# Designing a minibinder for a Spongiibacter polyhydroxyalkanoic acid system protein

The target is a polyhydroxyalkanoic acid system protein from Spongiibacter, or possibly one domain of it.

Target sequence: MVSTISISQSHAKSEDDVREMLESLAEKLKHEYDVTAQWLSDRELELKRSGIEGRLTMLSGEVKVDLRLGMLMSPFKSKIRDELSRAMAEKLA

Starting binder sequence: MSEEEINRGRRKRARALYEEFMRALQANKDAVIAAGGKNAPEQVRETDERIMDAVIVHLMLTLL

A model of the two together, with the target as the first chain:
Amino acid sequence: MVSTISISQSHAKSEDDVREMLESLAEKLKHEYDVTAQWLSDRELELKRSGIEGRLTMLSGEVKVDLRLGMLMSPFKSKIRDELSRAMAEKLA
Amino acid sequence: MSEEEINRGRRKRARALYEEFMRALQANKDAVIAAGGKNAPEQVRETDERIMDAVIVHLMLTLL
């Protein structure tokens, strides 16, 4: 059984600025934490590691994040959701 | 609040959450070692992988 978090955040940044933010995240995750990061299209970034699977989707004026957490992380789901939502609002607002 | 102050607050909260994750995972690893079952080496490796997952969540909270 897995836990799923889905969050959307509206923004006024350009598509290029948002893509650059996502590329920076992907590069850090690949180099520092052995995460598989790949673009599934020019608007969807997939992140994978044992126990975590995430997808970041660039929509018009909005970024959506979908995370699947492993069982050991399930007790932290609401804390993760709350902090991720807060972080997205602070970074994208 | 300045952008720098906002970012500092976010990083502080993310660090606190990360430390909570690490304490829970370390306690689980310690319990597995103390139990000493035939699968303990495998369970220790699995817990170490979950530690890396907690690091990844922490990074997402600080960078996103």

All structures and effects on binding described here are computed, and none has been measured.

Step 1. Problem: The starting binder has no reliable placement on the target, so Glu20 in its first helix has no known partners. What does E20W do? Solution: The replacement is predicted to destabilize the complex, and the start remains the current lead. The variant cannot be placed reliably either, so contacts offer no explanation.

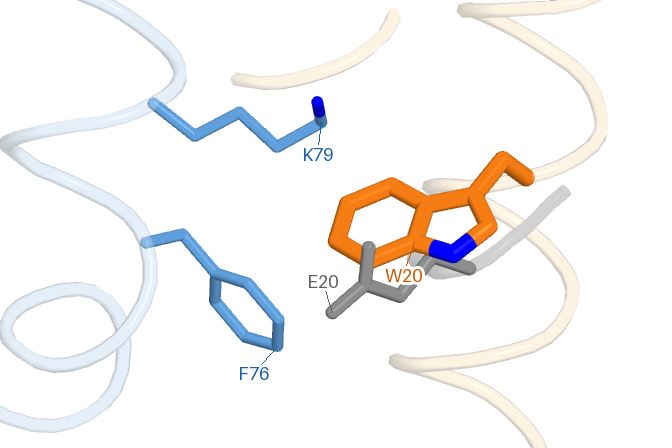
E20W beside target Phe76 and Lys79, with the old side chain in gray, the new one in orange and target residues in blue. Only one of the repeated predictions is pictured each time, with dashes for its possible hydrogen bonds; the description keeps to bonds found in a majority of the models.

Step 2. Problem: Arg50, in the binder's second helix, also has no assignable contacts. What happens when R50G removes its side chain? Solution: The modelled interface improves, and this variant becomes the current lead. The binder now takes a definite position, with Gly50 just grazing target Met73. A long, charged arginine may be hard to accommodate beside that nonpolar residue.

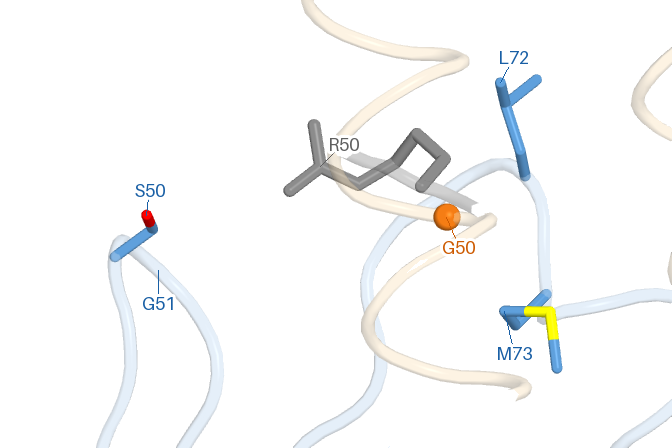
R50G with target Ser50, Gly51, Leu72 and Met73.

Step 3. Problem: Leu17, in the binder's first helix, rests against target Lys79. How does L17K fare? Solution: The modelled interface deteriorates sharply, so Leu17 stays. The variant has no dependable placement. A likely cause is that lysine gives up hydrophobic packing while bringing a positive charge close to the target's own lysine.

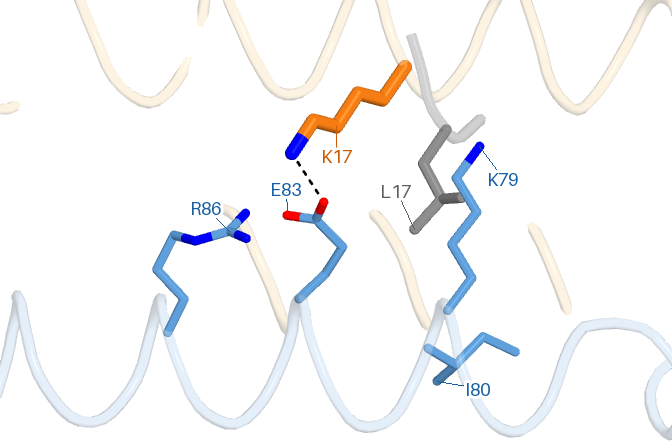
L17K with target Lys79, Ile80, Glu83 and Arg86.

Step 4. Problem: Binder Val55, in the second helix, lies against target Tyr33, while the terminal Leu64 lightly brushes target Met21, Leu25, Leu84, Ala87, Met88 and Lys91. What follows from making V55I and L64D together? Solution: The pair is predicted to destabilize the complex, and neither is kept. The binder's position becomes uncertain. Aspartate beside a mostly nonpolar patch is a plausible cause, but the two effects cannot be separated.

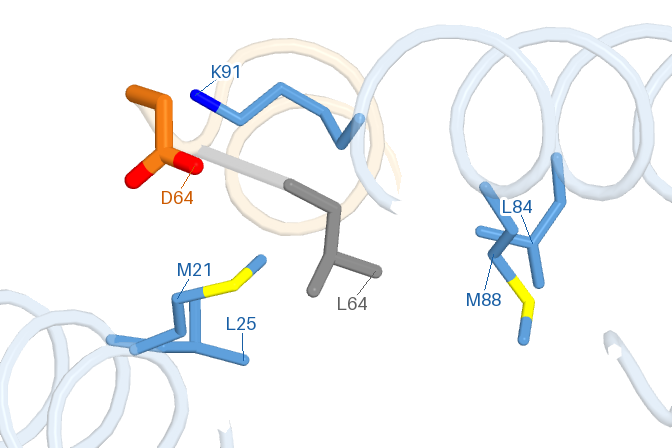
L64D, overlaid on the earlier design's pose, with target Met21, Leu25, Leu84, Met88 and Lys91.

Step 5. Problem: Arg13, in the binder's first helix, forms salt bridges with target Glu83 and Glu90, and lies against Glu83 and the like-charged Arg86. What is the effect of R13F? Solution: A large destabilization of the complex is predicted, and the current lead stands. No trustworthy contacts can be assigned to Phe13. An uncharged ring cannot form salt bridges, which probably accounts for part of the loss.

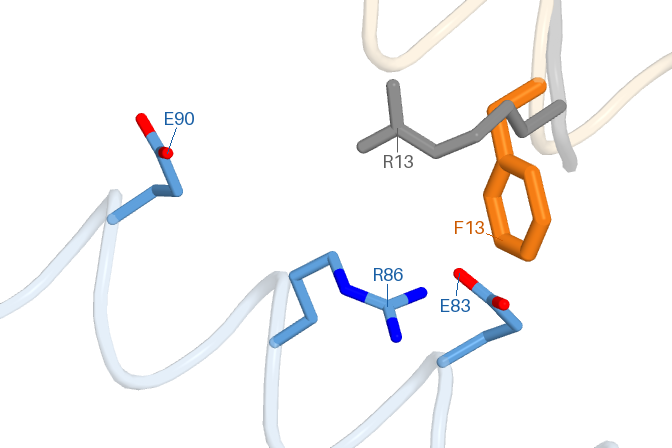
R13F with target Glu83, Arg86 and Glu90.

Step 6. Problem: The same binder Arg13 has both acidic and basic neighbours on the target. What if R13E reverses its charge? Solution: The modelled interface deteriorates, though less than with phenylalanine, and Arg13 is retained. Again the placement is unreliable. Target Glu83 and Glu90 would be expected to repel a glutamate, although it may suit these polar surroundings, which include Arg86, better than a ring does.

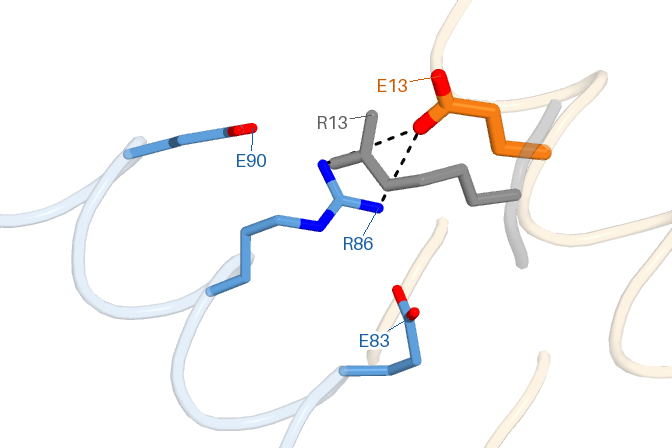
R13E with target Glu83, Arg86 and Glu90.

Step 7. Problem: Phe21, in the binder's first helix, presses against target Met73, Phe76 and Ile80. How does this hydrophobic cluster respond to F21M? Solution: The modelled interface improves greatly, and Met21 joins the current lead. It contacts target Phe76 and Ile80. Binder Leu17 now reaches Ile80 too, and target Leu25 gains binder Leu64 as a partner while losing Met60. Flexible methionine probably lets the helix settle in a way that the rigid ring prevents.

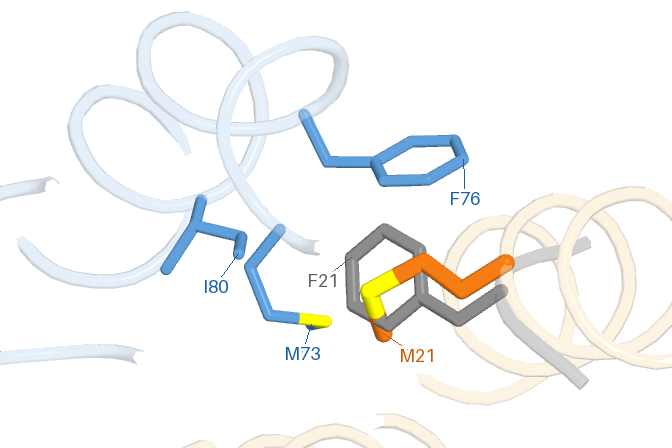
F21M with target Met73, Phe76 and Ile80.

Step 8. Problem: Binder Asn28, in the first helix, only skims target Leu72, and binder Val55 sits against target Tyr33. What do N28R and V55K do together? Solution: They are predicted to stabilize the complex strongly, and both are carried forward. Arg28 lies against Leu72, and Lys55 against Tyr33. Binder Met52 and Ile56 also gain contact with Tyr33, and Leu59 with target Glu32, while binder Ala24 and Leu64 ease away from target Phe76 and Leu25, respectively. The long side chains may cover nonpolar surface while leaving their charges in water, but neither replacement can be credited alone.

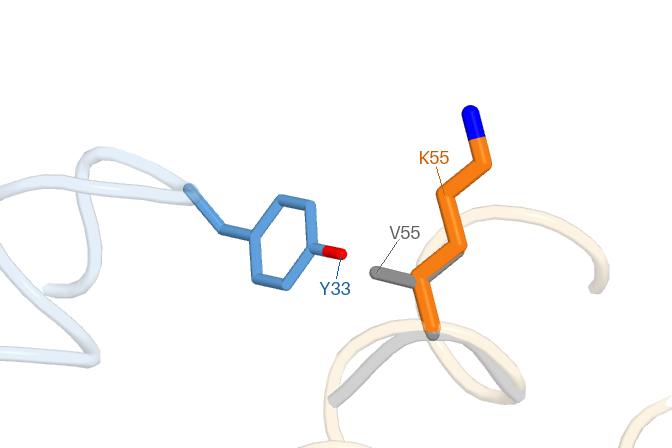
V55K with target Tyr33.

Step 9. Problem: Ala54, in the binder's second helix, makes only glancing contact with target Met73. What comes of enlarging it with A54L? Solution: The modelled interface deteriorates, so alanine stays. Leu54 still hardly reaches Met73, although binder Ala24 regains contact with target Phe76. These contacts do not explain the loss.

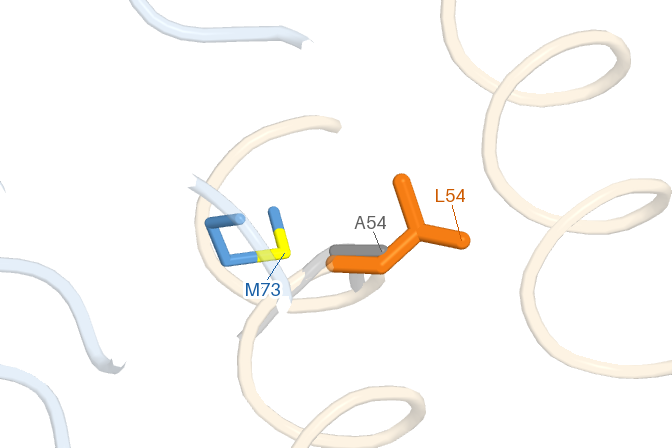
A54L with target Met73.

Step 10. Problem: Met52, in the binder's second helix, touches target Tyr33 and Arg49. What happens when M52E puts an acid there? Solution: The replacement is predicted to destabilize the complex and is dropped. Glu52 stays against Arg49 and forms a salt bridge with it, but loses Tyr33. Covering the aromatic ring appears to be worth more than the added charge pair.

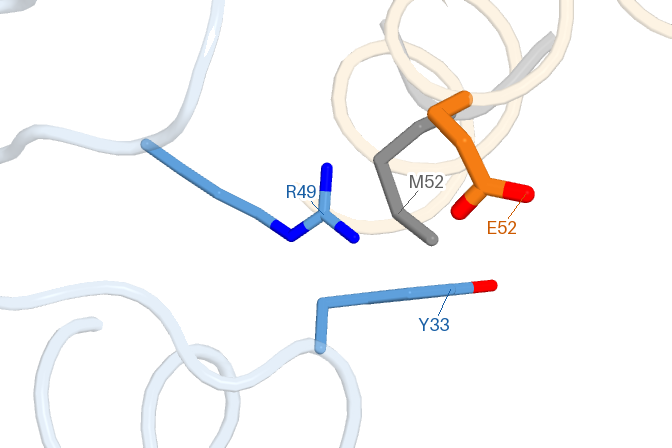
M52E with target Tyr33 and Arg49.

Step 11. Problem: Asp53, in the binder's second helix, hydrogen-bonds to the backbone of target Gly70 and contacts Met73. How does D53A compare? Solution: The modelled interface improves, making this variant the current lead. Ala53 keeps the Met73 contact without the hydrogen bond. Binder Glu49 gains contact with target Gly51, while binder Leu25 loses target Leu72. The bond may not repay the cost of partly burying a charge, and alanine also favors a helix.

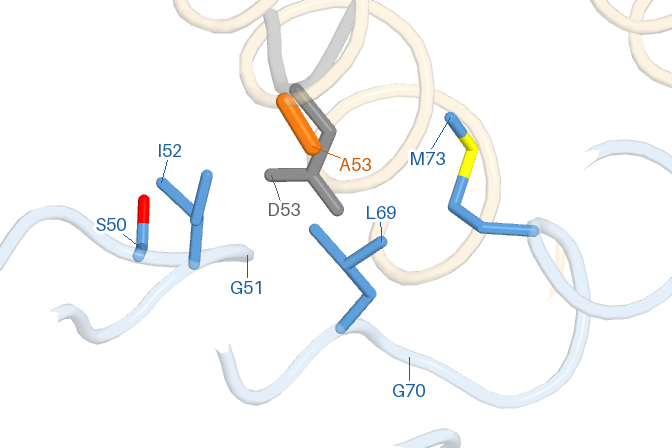
D53A with target Ser50, Gly51, Ile52, Leu69, Gly70 and Met73.

Step 12. Problem: Leu59, in the binder's second helix, nestles against target Leu29, Glu32 and Tyr33. What does L59F bring? Solution: The modelled interface is about as good as before, and Leu59 stays. Phe59 keeps those partners and adds target Lys28, but binder Ile56 loses target Val35. The gain and the loss may offset each other.

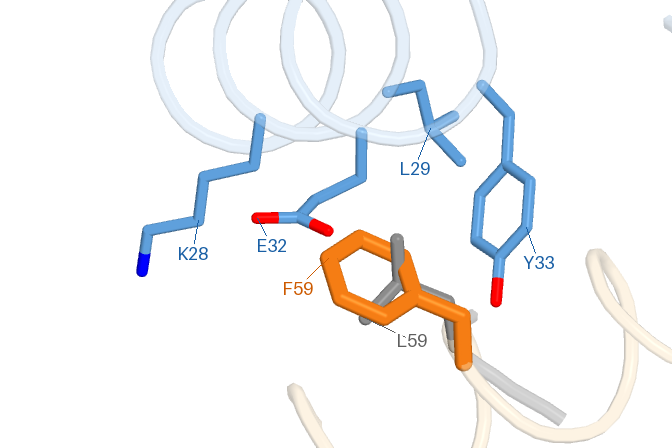
L59F with target Lys28, Leu29, Glu32 and Tyr33.

Step 13. Problem: In the binder's second helix, Glu49 lies along target loop residues Ser50 and Gly51, and Lys55 along target Tyr33. What results from E49S with K55R? Solution: Predicted stability hardly moves, and neither is adopted. Ser49 hydrogen-bonds to Ser50, Arg55 keeps Tyr33, and binder Ala53 picks up Gly51. These look like even trades, though opposing effects could be hidden within the pair.

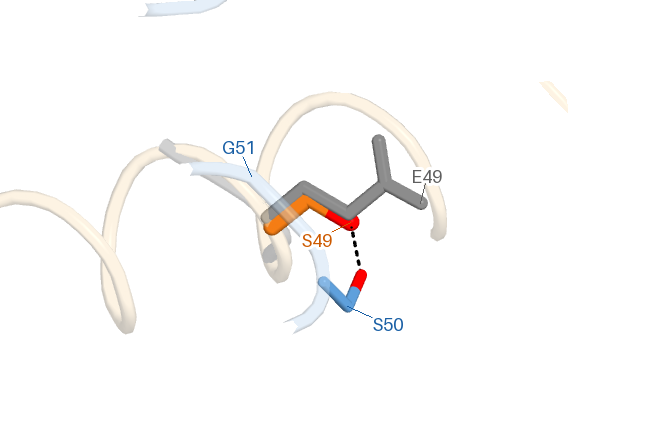
E49S with target Ser50 and Gly51.

Step 14. Problem: Ala24, in the binder's first helix, is scarcely in contact with target Phe76. How does A24Y affect the complex? Solution: Its predicted stability is essentially unchanged, so the current lead stands. Tyr24 rests on Phe76, and binder Met21 and Leu25 both reach target Met73. The added contacts bring no evident benefit, and they do not reveal why.

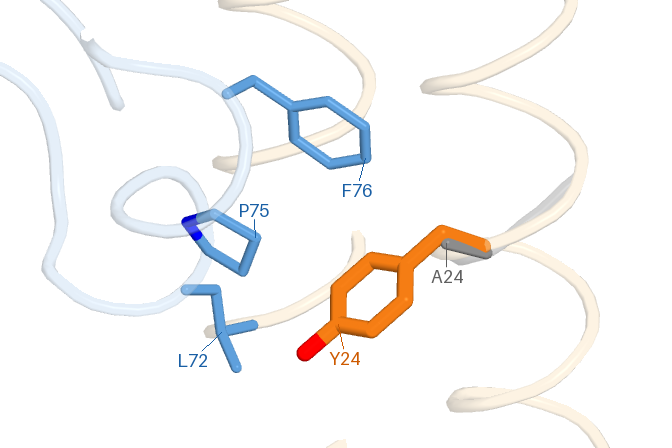
A24Y with target Leu72, Pro75 and Phe76.

Step 15. Problem: Binder Leu17 now touches target Lys79, Ile80 and Glu83. What does L17Y do in this setting? Solution: It is predicted to destabilize the complex severely, and leucine is kept. Tyr17 holds Lys79 and Glu83 but loses Ile80. Binder Arg13 also loses its packing against Glu83, as does Glu20 against target Phe76 and Lys79, though binder Leu25 gains target Met73. Together with L17K, this suggests a site that needs a nonpolar side chain of moderate size.

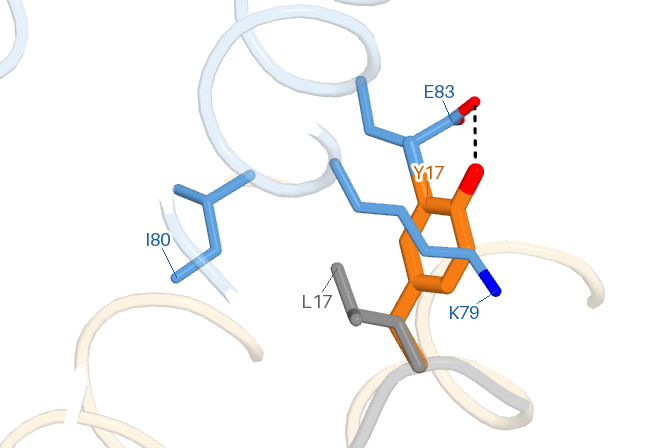
L17Y with target Lys79, Ile80 and Glu83.

Step 16. Problem: Binder Arg13 pairs with target Glu83 and Glu90 beside Arg86, and binder Met21 contacts target Phe76 and Ile80. What about R13W combined with M21V? Solution: The modelled interface deteriorates greatly, and both are discarded. Trp13 touches Glu83 but makes no salt bridges. Val21 meets target Met73 and Phe76, but both it and binder Val57 lose Ile80. Lost charge pairing and poorer coverage of Ile80 may each contribute, in unknown shares.

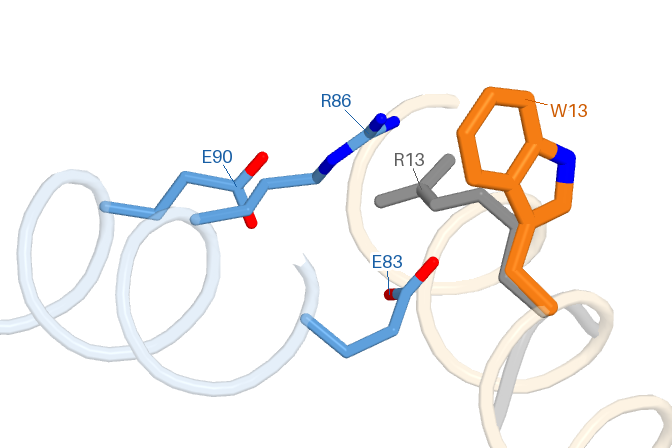
R13W with target Glu83, Arg86 and Glu90.

Step 17. Problem: Thr47, in the binder's second helix, just brushes target Leu72. What does T47L change? Solution: The modelled interface holds about level, and Thr47 remains. Leu47 settles against Leu72, but binder Arg28 and Glu46 lose that residue, and binder Glu20 loses target Phe76. The leucine seems merely to take over a surface that is already covered.

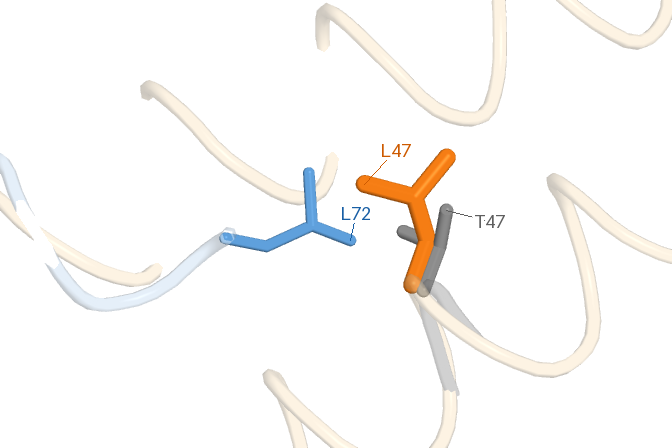
T47L with target Leu72.

Step 18. Problem: Binder Arg28 lies against target Leu72. How does R28Y fare? Solution: No appreciable change in stability is predicted, so arginine stays. Tyr28 contacts the same leucine, which suggests that a ring can stand in for arginine's long side chain and that the positive charge is dispensable here.

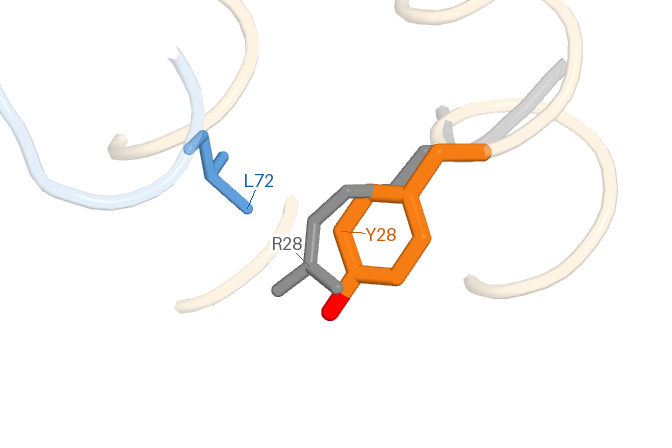
R28Y with target Leu72.

Step 19. Problem: Val57, in the binder's second helix, touches target Ile80. What happens when V57I adds a carbon? Solution: The modelled interface neither improves nor deteriorates noticeably, and Val57 is retained. Ile57 reaches target Ile52 and Leu69 as well as Ile80, and binder Leu25 gains target Met73. The site apparently has room for isoleucine, but valine seems sufficient.

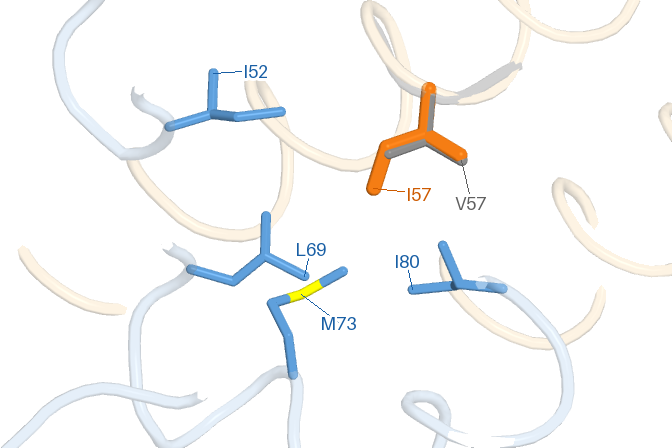
V57I with target Ile52, Leu69, Met73 and Ile80.

The best design of the series is the one from step 11, which carries F21M, N28R, R50G, D53A and V55K. It is placed confidently on the target and is predicted to form a far more stable complex than the start.

Final binder sequence: MSEEEINRGRRKRARALYEEMMRALQARKDAVIAAGGKNAPEQVRETDEGIMAAKIVHLMLTLL

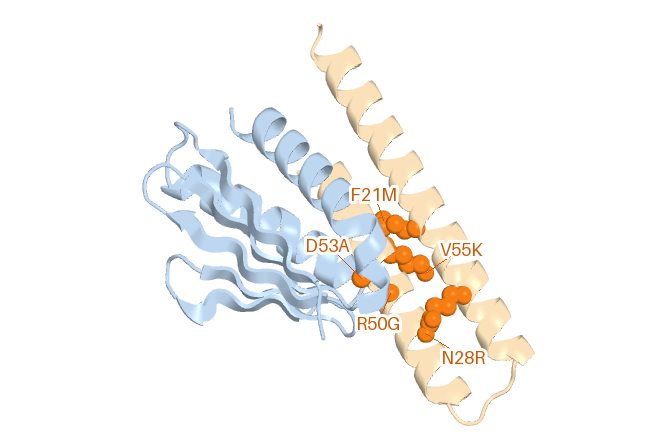
The whole final complex, with the target in pale blue, the binder in pale orange and side chains that differ from the start as orange spheres.

The predictions favor two helices that cover the target's nonpolar surface, with charge pairs alongside. On the binder's first helix, they favor a moderately sized Leu17 and a flexible Met21 over the patch around target Phe76 and Ile80, and Arg13 facing target Glu83 and Glu90. Binder Arg10 and Glu20 add modelled salt bridges to target Glu90 and Lys79, respectively. Position 28 can cover target Leu72 with either arginine or tyrosine.

On the second helix, the predictions favor small residues at positions 50, 53 and 54, near target Met73. Target Tyr33 is best surrounded by binder Met52, Ile56, Leu59 and probably a long lysine or arginine at 55. Binder Val57, Met60, Leu61 and Leu63 extend the nonpolar face.

The models argue against aromatic or acidic residues at binder position 13, lysine or tyrosine at 17, acids at 52 and 53 and possibly 64, and bulk at 50 or 54. Larger side chains at 24, 47, 57 and 59 are tolerated, but their extra contacts bring no predicted gain.